# Nanobody substitutions against ReIE-like toxin

Target, ReIE-like toxin: MKFELNITPGAKKGIAKIRKSGDRGKLKQVEKALTQLAEDPAYPSLHTHRMKPEPRFNNRDDLWISYVRIGPGGERILWSYGEQEGEVKVLDVEYVGRHID

Starting nanobody, numbered sequentially along the chain: EVQLVESGGGLVQAGGSLRLFCAASGFTSDDDYSAWLRQAPGKRREWVALIIDEGLTIYAKSVKDRFTISRDNAKNTVSLQMNSLKPEDTAIYFCAKRTFGSEGSSLSWGQGTQVTVSS

Here is the predicted structure of the unmutated complex.
């Protein structure tokens, strides 16, 4: 892994909701996407792009969106570059779940 | 205030297997998650495996399909099964727990356990 993932409580809650739904295929897709994110946020299938500031997320301008699966009903991962711990690079994973409008 | 104690390290021949254990004590919360990291001589600490919730797991590419992280919530322990060991797996292995409090998250780890893989 190129990055250490900091899975925040918000992201953990979204993962738990997917697991409680019983959709094991979707949970495996989330695992794959998080693994790809930890290796390289620019990994093509993630379709990573910058998120526009929104009041829901305190108008932060440092958030990024990556996709678990492209298409209707696909989950997304909201994350930011975290503080380095020494020379260990960190990504803060803030949300995992369906589209936020 | 989380205290972590790793065990199960030792010397093993290449191709062999070893199981590491991590006992956690002290303050914990429902938002905590556990991981294994390692540090080889002269190298930076690297992420090995992460377990979130009851079964979402993430592995470094170098150990995928050879290592398995698991958690026993009743005993508050985490383990790392290491199969098909290679000399490049030689390192000090650290159990880690990320905890969340009012001032954000913090990462704690124990003293480590040495794993040495001979060819």
């Amino acid at each position: 892994m190129k990055f250490e993932l900091n899975i925040t409580p918000g992201a953990k809650k979204g993962i738990a909701k997917i697991r409680k739904s019983g959709d094991r295929g979707k949970l495996k897709q989330v695992e794959k996407a998080l693994t790809q994110l930890a290796e390289d946020p620019a990994y093509p299938s993630l379709h990573t792009h910058r998120m526009k500031p929104e009041p829901r997320f305190n108008n932060r301008d440092d958030l990024w969106i990556s996709y678990v699966r492209i298409g209707p009903g696909g989950e997304r991962i909201l994350w930011s570059y975290g503080e380095q711990e020494g020379e260990v690079k960190v990504l803060d994973v803030e949300y995992v779940g369906r589209h936020i409008d | 205030e989380v205290q972590l104690v790793e065990s199960g390290g030792g010397l093993v021949q290449a191709g062999g297997s070893l199981r590491l254990f991590c006992a956690a004590s002290g303050f914990t919360s429902d938002d905590d998650y556990s991981a294994w990291l390692r540090q080889a001589p002269g190298k930076r600490r690297e992420w090995v495996a992460l377990i979130i919730d009851e079964g979402l797991t993430i592995y470094a590419k170098s150990v995928k399909d050879r290592f398995t992280i698991s958690r026993d919530n009743a005993k508050n322990t985490v383990s790392l099964q290491m199969n098909s060991l290679k000399p490049e797996d030689t390192a000090i292995y650290f159990c880690a727990k990320r905890t969340f409090g009012s001032e954000g998250s913090s990462l704690s780890w124990g003293q480590g356990t040495q794993v040495t893989v001979s060819s």

Every structure and binding outcome here is computed, and none has been measured.

1. I58L, in the binder's CDR2, outperforms the starting design in silico. The start has no reliably predicted pose, whereas L58 settles against target E31 and L34. Leucine branches farther from the backbone than isoleucine, which may suit this helical surface. The variant becomes the parent, the design on which further substitutions are made.

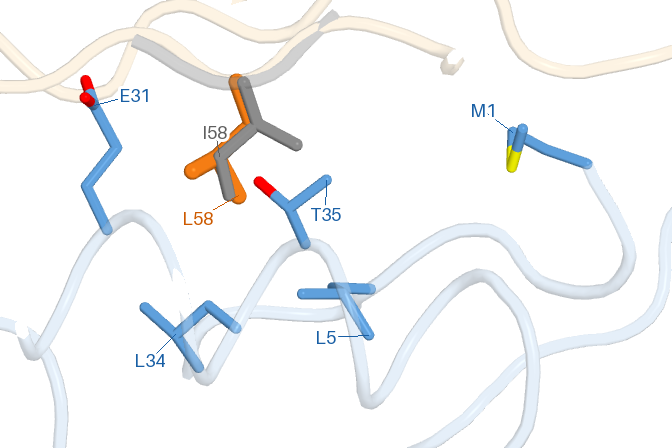
I58L beside target E31, L34 and T35, with the old side chain gray, the new one orange and target residues blue. Only one of the repeated predictions is pictured each time, with dashes for its possible hydrogen bonds; the description keeps to bonds found in a majority of the models.

2. Y33H in CDR1, with R98W, S105T and L107I in CDR3, comes out far behind in the prediction. In the parent, Y33 hydrogen-bonds to target N6 and the backbone of L5 and I7, while R98 bonds to target N6 and forms a salt bridge with E85. Binder S105 grazes target N6, and L107 rests on target E85. The variant cannot be placed reliably, and no single substitution can be blamed.

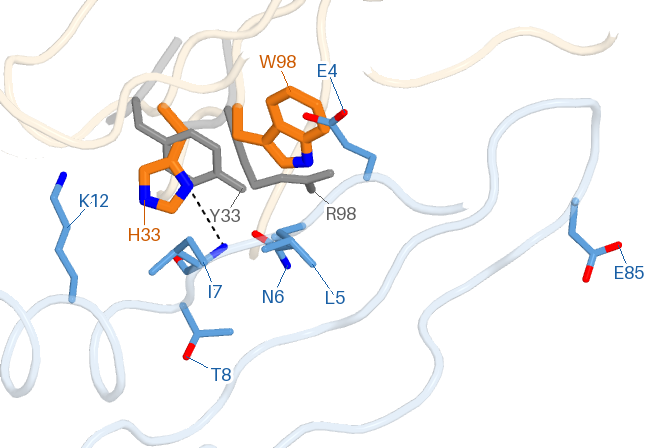
Y33H and R98W with target L5, N6, I7 and E85.

3. G55D, in CDR2, is inferior by the score. G55 only brushes target R19 and L27, and with aspartate the pose becomes uncertain. Although the nearby arginine might seem to invite an acid, the loop may need glycine's small size or backbone freedom.

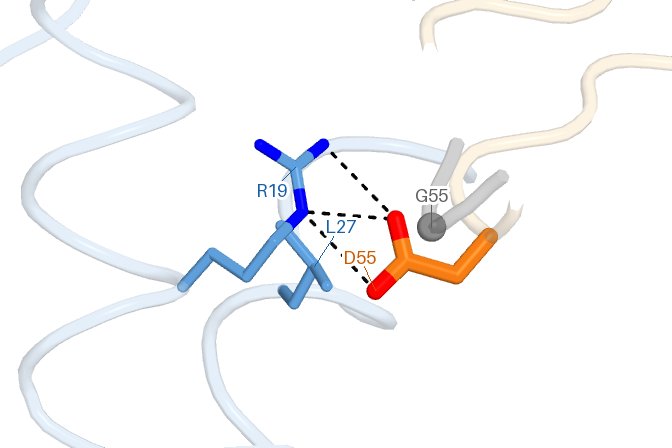
G55D near target R19 and L27.

4. Y33F underperforms by a wide margin in silico, leaving no dependable pose. Phenylalanine retains the ring that lies against target I7 but lacks the hydroxyl for hydrogen bonding to target N6 and the backbone of L5 and I7. This suggests that the target's exposed strand needs a polar partner here.

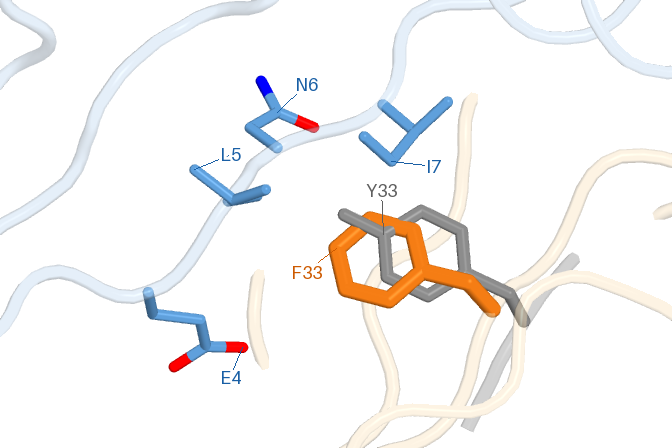
Y33F beside target L5, N6 and I7.

5. L107I, in CDR3, is level with the parent by the score. Leucine's packing against target E85 gives way to glancing contact with E4 and E85, so that packing appears to matter little. The parent keeps L107.

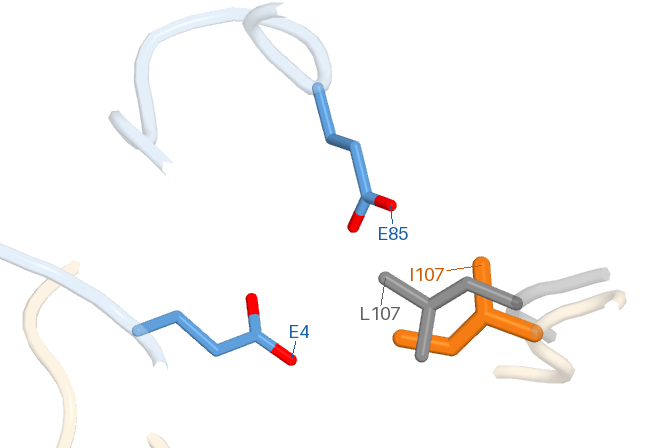
L107I near target E4 and E85.

6. F100Y, in CDR3, comes out about even in the prediction. F100 lies against target T8 and P9, while tyrosine keeps the P9 contact and adds hydrogen bonds to target N6 and the I7 backbone. Meanwhile, binder Y33 gains a bond to target E4 but loses its hold on I7, and binder D31 leaves target P9. The gains and losses may cancel, and the parent is unchanged.

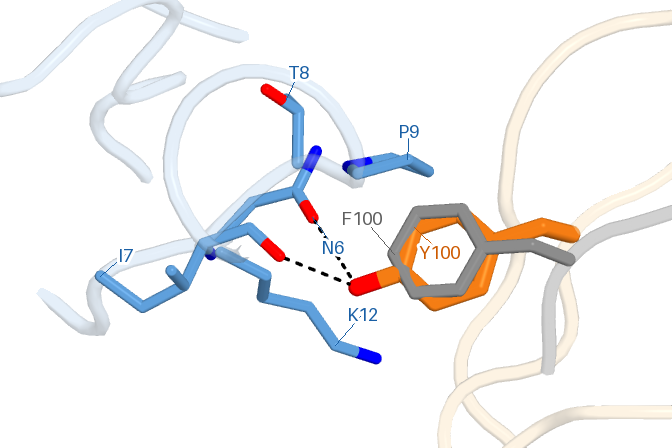
F100Y with target N6, I7, T8 and P9.

7. G55Y, T57K and L58W in CDR2, together with R98Y, are far inferior by the score. No reliable pose remains. Three larger side chains may crowd the target helix around L27, E31 and L34, and tyrosine cannot reproduce binder R98's salt bridge to target E85. The round does not separate these effects.

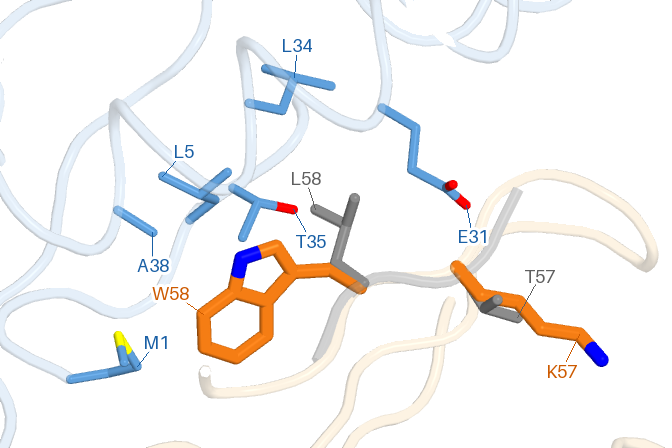
L58W and T57K overlaid on the parent's pose, near target E31, L34 and T35.

8. Y33N, D53E, Y59I and F100Y, spanning all three CDRs, greatly outperform the parent in silico. Y100 hydrogen-bonds to target N6 and the I7 backbone while covering T8 and P9. The others touch only lightly: N33 lacks tyrosine's hydrogen bonds, E53 gives up the salt bridge to target R19, and I59 skims target M1 and T35. Binder framework residue W47 moves from target A38 to F3 and V88 and forms a backbone-to-backbone bond with M1, while binder K61 leaves target E39. The gain may reflect this reseating, but no one substitution can be credited, and F100Y alone is neutral. All four are carried forward.

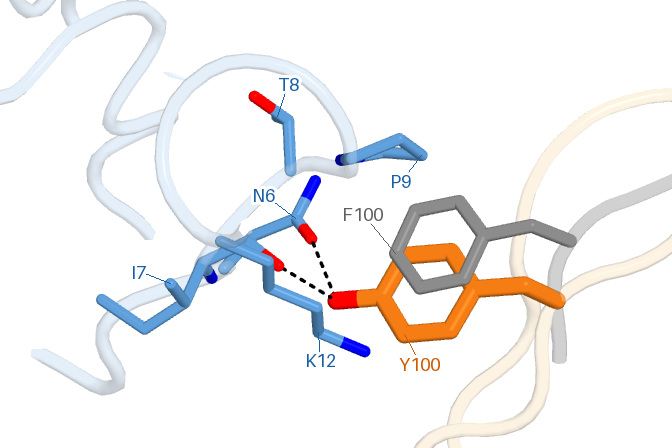
F100Y against target N6, I7, T8, P9 and K12.

9. With S105T, in CDR3, the design comes out ahead in the prediction. Serine and threonine both merely graze target N6, so the local contact does not explain the result. Elsewhere, binder I52 gains packing against target I15, and binder E54 against target K12 and A16, while binder L56 leaves target L27. The benefit may therefore be indirect. T105 joins the parent.

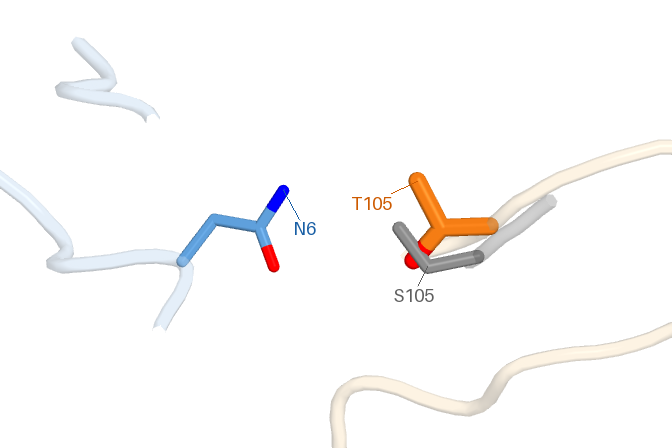
S105T near target N6.

10. T57D, in CDR2, underperforms in silico. Both residues bond to target E31 through their own backbone, but aspartate brings a negative charge near that glutamate. Binder N33 also loses the bond it now makes to the target I7 backbone, and binder I52 and E54 lose packing against target I15 and K12, respectively. These costs seem to outweigh the gains, which include a salt bridge from binder E53 to target R19.

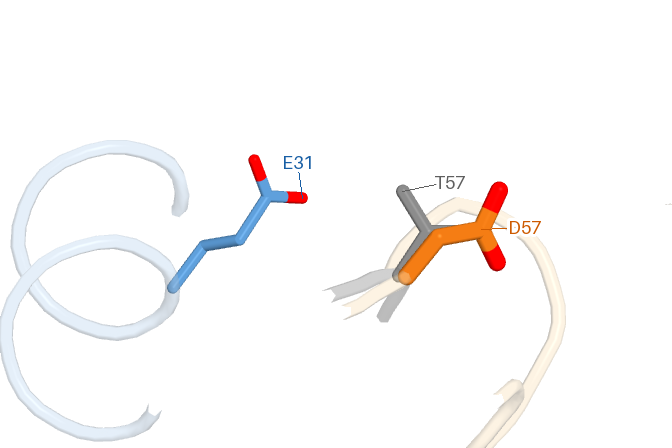
T57D beside target E31.

11. Combining E54D, L56V, L58E and R98A puts the design far behind in the prediction, without a trustworthy pose. The parent's E54 lies along target K12 and A16, its two leucines share target E31 and L34, and its R98 pairs with target E4 and E85. Shortened side chains, a charge in a nonpolar patch and missing salt bridges could each contribute.

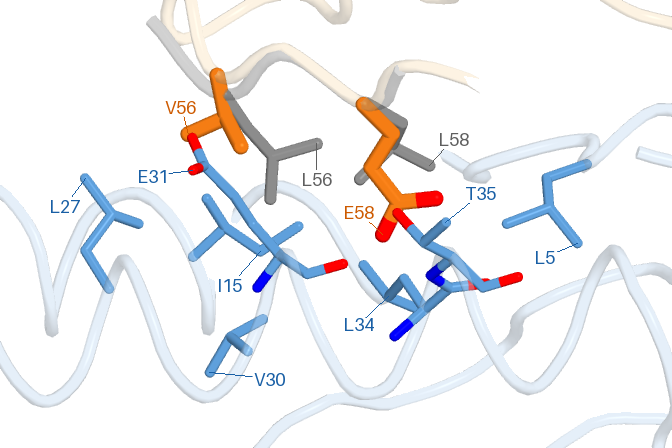
L58E and L56V overlaid on the parent's pose, near target I15, E31 and L34.

12. By the score, L107H is inferior to the parent. Leucine rests against target E4, whereas histidine hydrogen-bonds to target E4 and E85 and leans on the latter. The backbone of binder D32 also gains a bond to target K12. These contacts do not explain the decline, though new polar bonds may fail to repay the cost of displacing water.

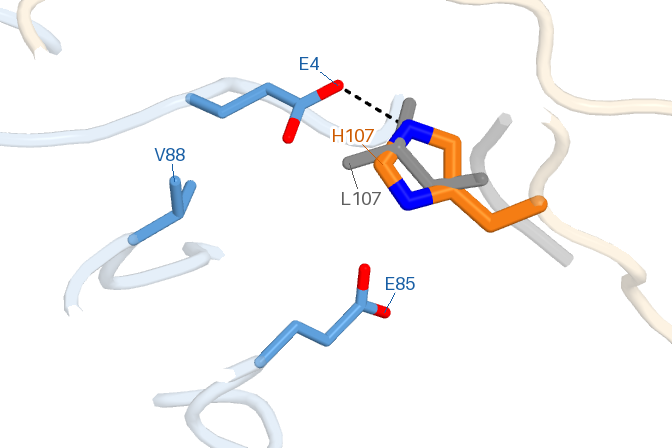
L107H with target E4, E85 and V88.

13. I52T, in CDR2, underperforms heavily in silico. Isoleucine spans target I7, K12 and I15, but the smaller, more polar threonine keeps only K12. Binder E54 also loses target A16 and R19, and binder L56 loses target L34. I52 probably acts as a hydrophobic anchor between the target's strand and helix, steadying the rest of its loop.

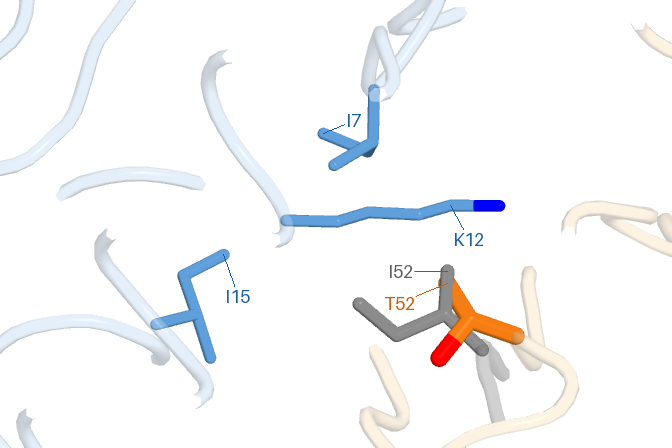
I52T among target I7, K12 and I15.

14. R98K is far inferior by the score. Lysine keeps the salt bridge to target E85 but loses the one to E4, along with packing against E4 and N6. Binder W47 loses its bond to target M1 and its contact with V88, although binder R44 moves clear of the like-charged target K89. Positive charge alone seems insufficient, perhaps because arginine's broad guanidinium group is needed to span both acids.

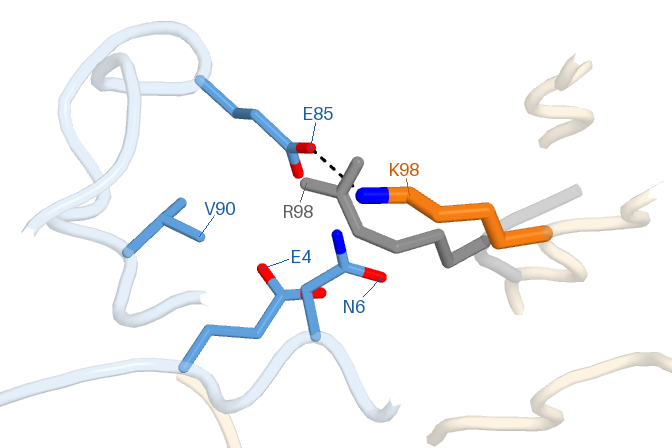
R98K with target E4, N6 and E85.

15. L58E alone comes out far behind in the prediction, and the binder can no longer be placed with confidence. Leucine sits against target M1, E31 and L34. Glutamate would probably bury a charge among nonpolar side chains, next to another acid. This substitution suffices for a loss like that of round 11, without showing that the others in that round are harmless.

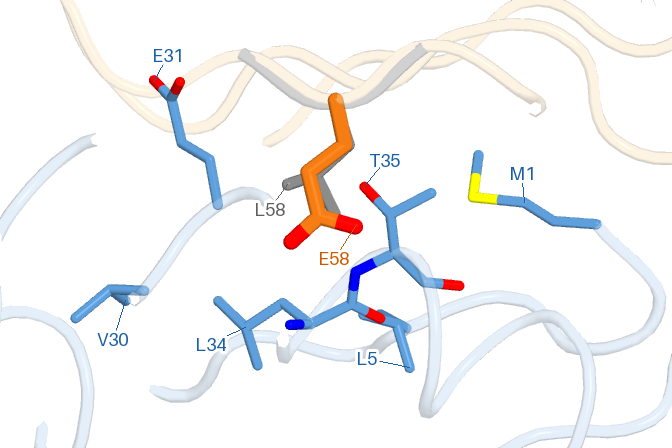
L58E overlaid on the parent's pose, near target M1, E31 and L34.

16. D31W and N33W in CDR1, with E54D and L107I, underperform severely in silico and yield no reliable pose. In the parent, the D31 backbone bonds to target K12, and N33 bonds to both target K12 and the I7 backbone. Two tryptophans may overfill this polar site, but the substitutions at binder E54, beside target A16, and binder L107, beside target E4, may also contribute.

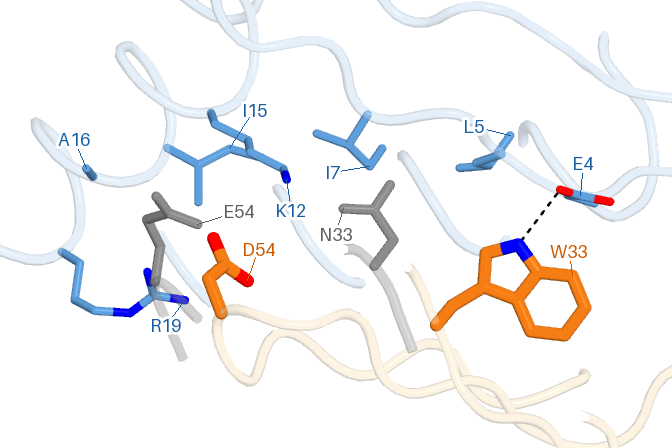
E54D and N33W with target I7, K12, A16 and R19.

17. N33S falls far behind the parent in the prediction. Asparagine's hydrogen bonds to target K12 and the I7 backbone dwindle to a faint touch on K12. Binder I52 also loses target I15, and binder L107 loses target E4. Serine is polar but probably too short to reach the same partners.

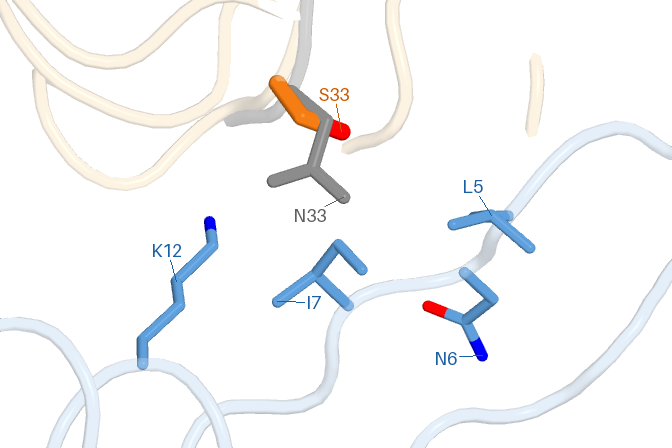
N33S beside target L5, N6, I7 and K12.

The best design is the parent from round 9, which carries Y33N, D53E, I58L, Y59I, F100Y and S105T and is far superior to the start by the score: EVQLVESGGGLVQAGGSLRLFCAASGFTSDDDNSAWLRQAPGKRREWVALIIEEGLTLIAKSVKDRFTISRDNAKNTVSLQMNSLKPEDTAIYFCAKRTYGSEGTSLSWGQGTQVTVSS

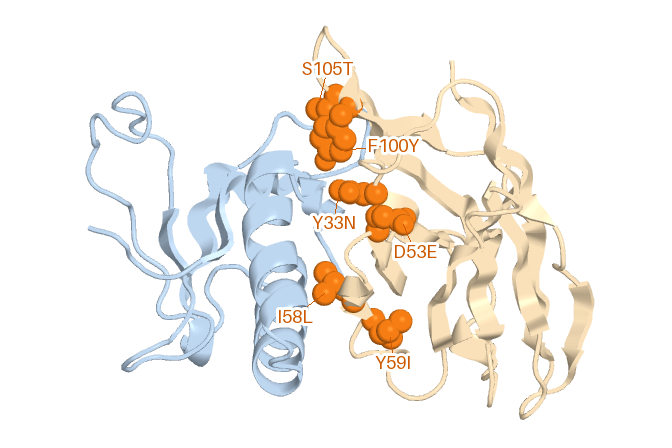
The final complex, with the target pale blue, the binder pale orange and side chains that differ from the start as orange spheres.

Against the target's helices, the predictions favor aliphatic side chains in CDR2: I52 on target I7, K12 and I15, and L58 on target M1, E31 and L34. Binder L50, E54 and L56 extend this surface, and framework W47 and W109 cover target V88, though none of these is tested alone.

Along the target's first strand, the predictions favor polar groups with sufficient reach. Binder position 98 calls for arginine to pair with target E4 and E85, and position 33 for a hydrogen-bonding side chain such as asparagine or, in the earlier setting, tyrosine. Binder Y100 bonds to target N6 and the I7 backbone but comes out ahead only in combination, while T105 is favored without a clear direct contact.

For predicted binding, avoid acids at binder positions 55, 57 and 58, threonine at 52, lysine at 98, phenylalanine or serine at 33, and histidine at 107. Neither a conservative substitution nor an added hydrogen bond is automatically safe on this surface.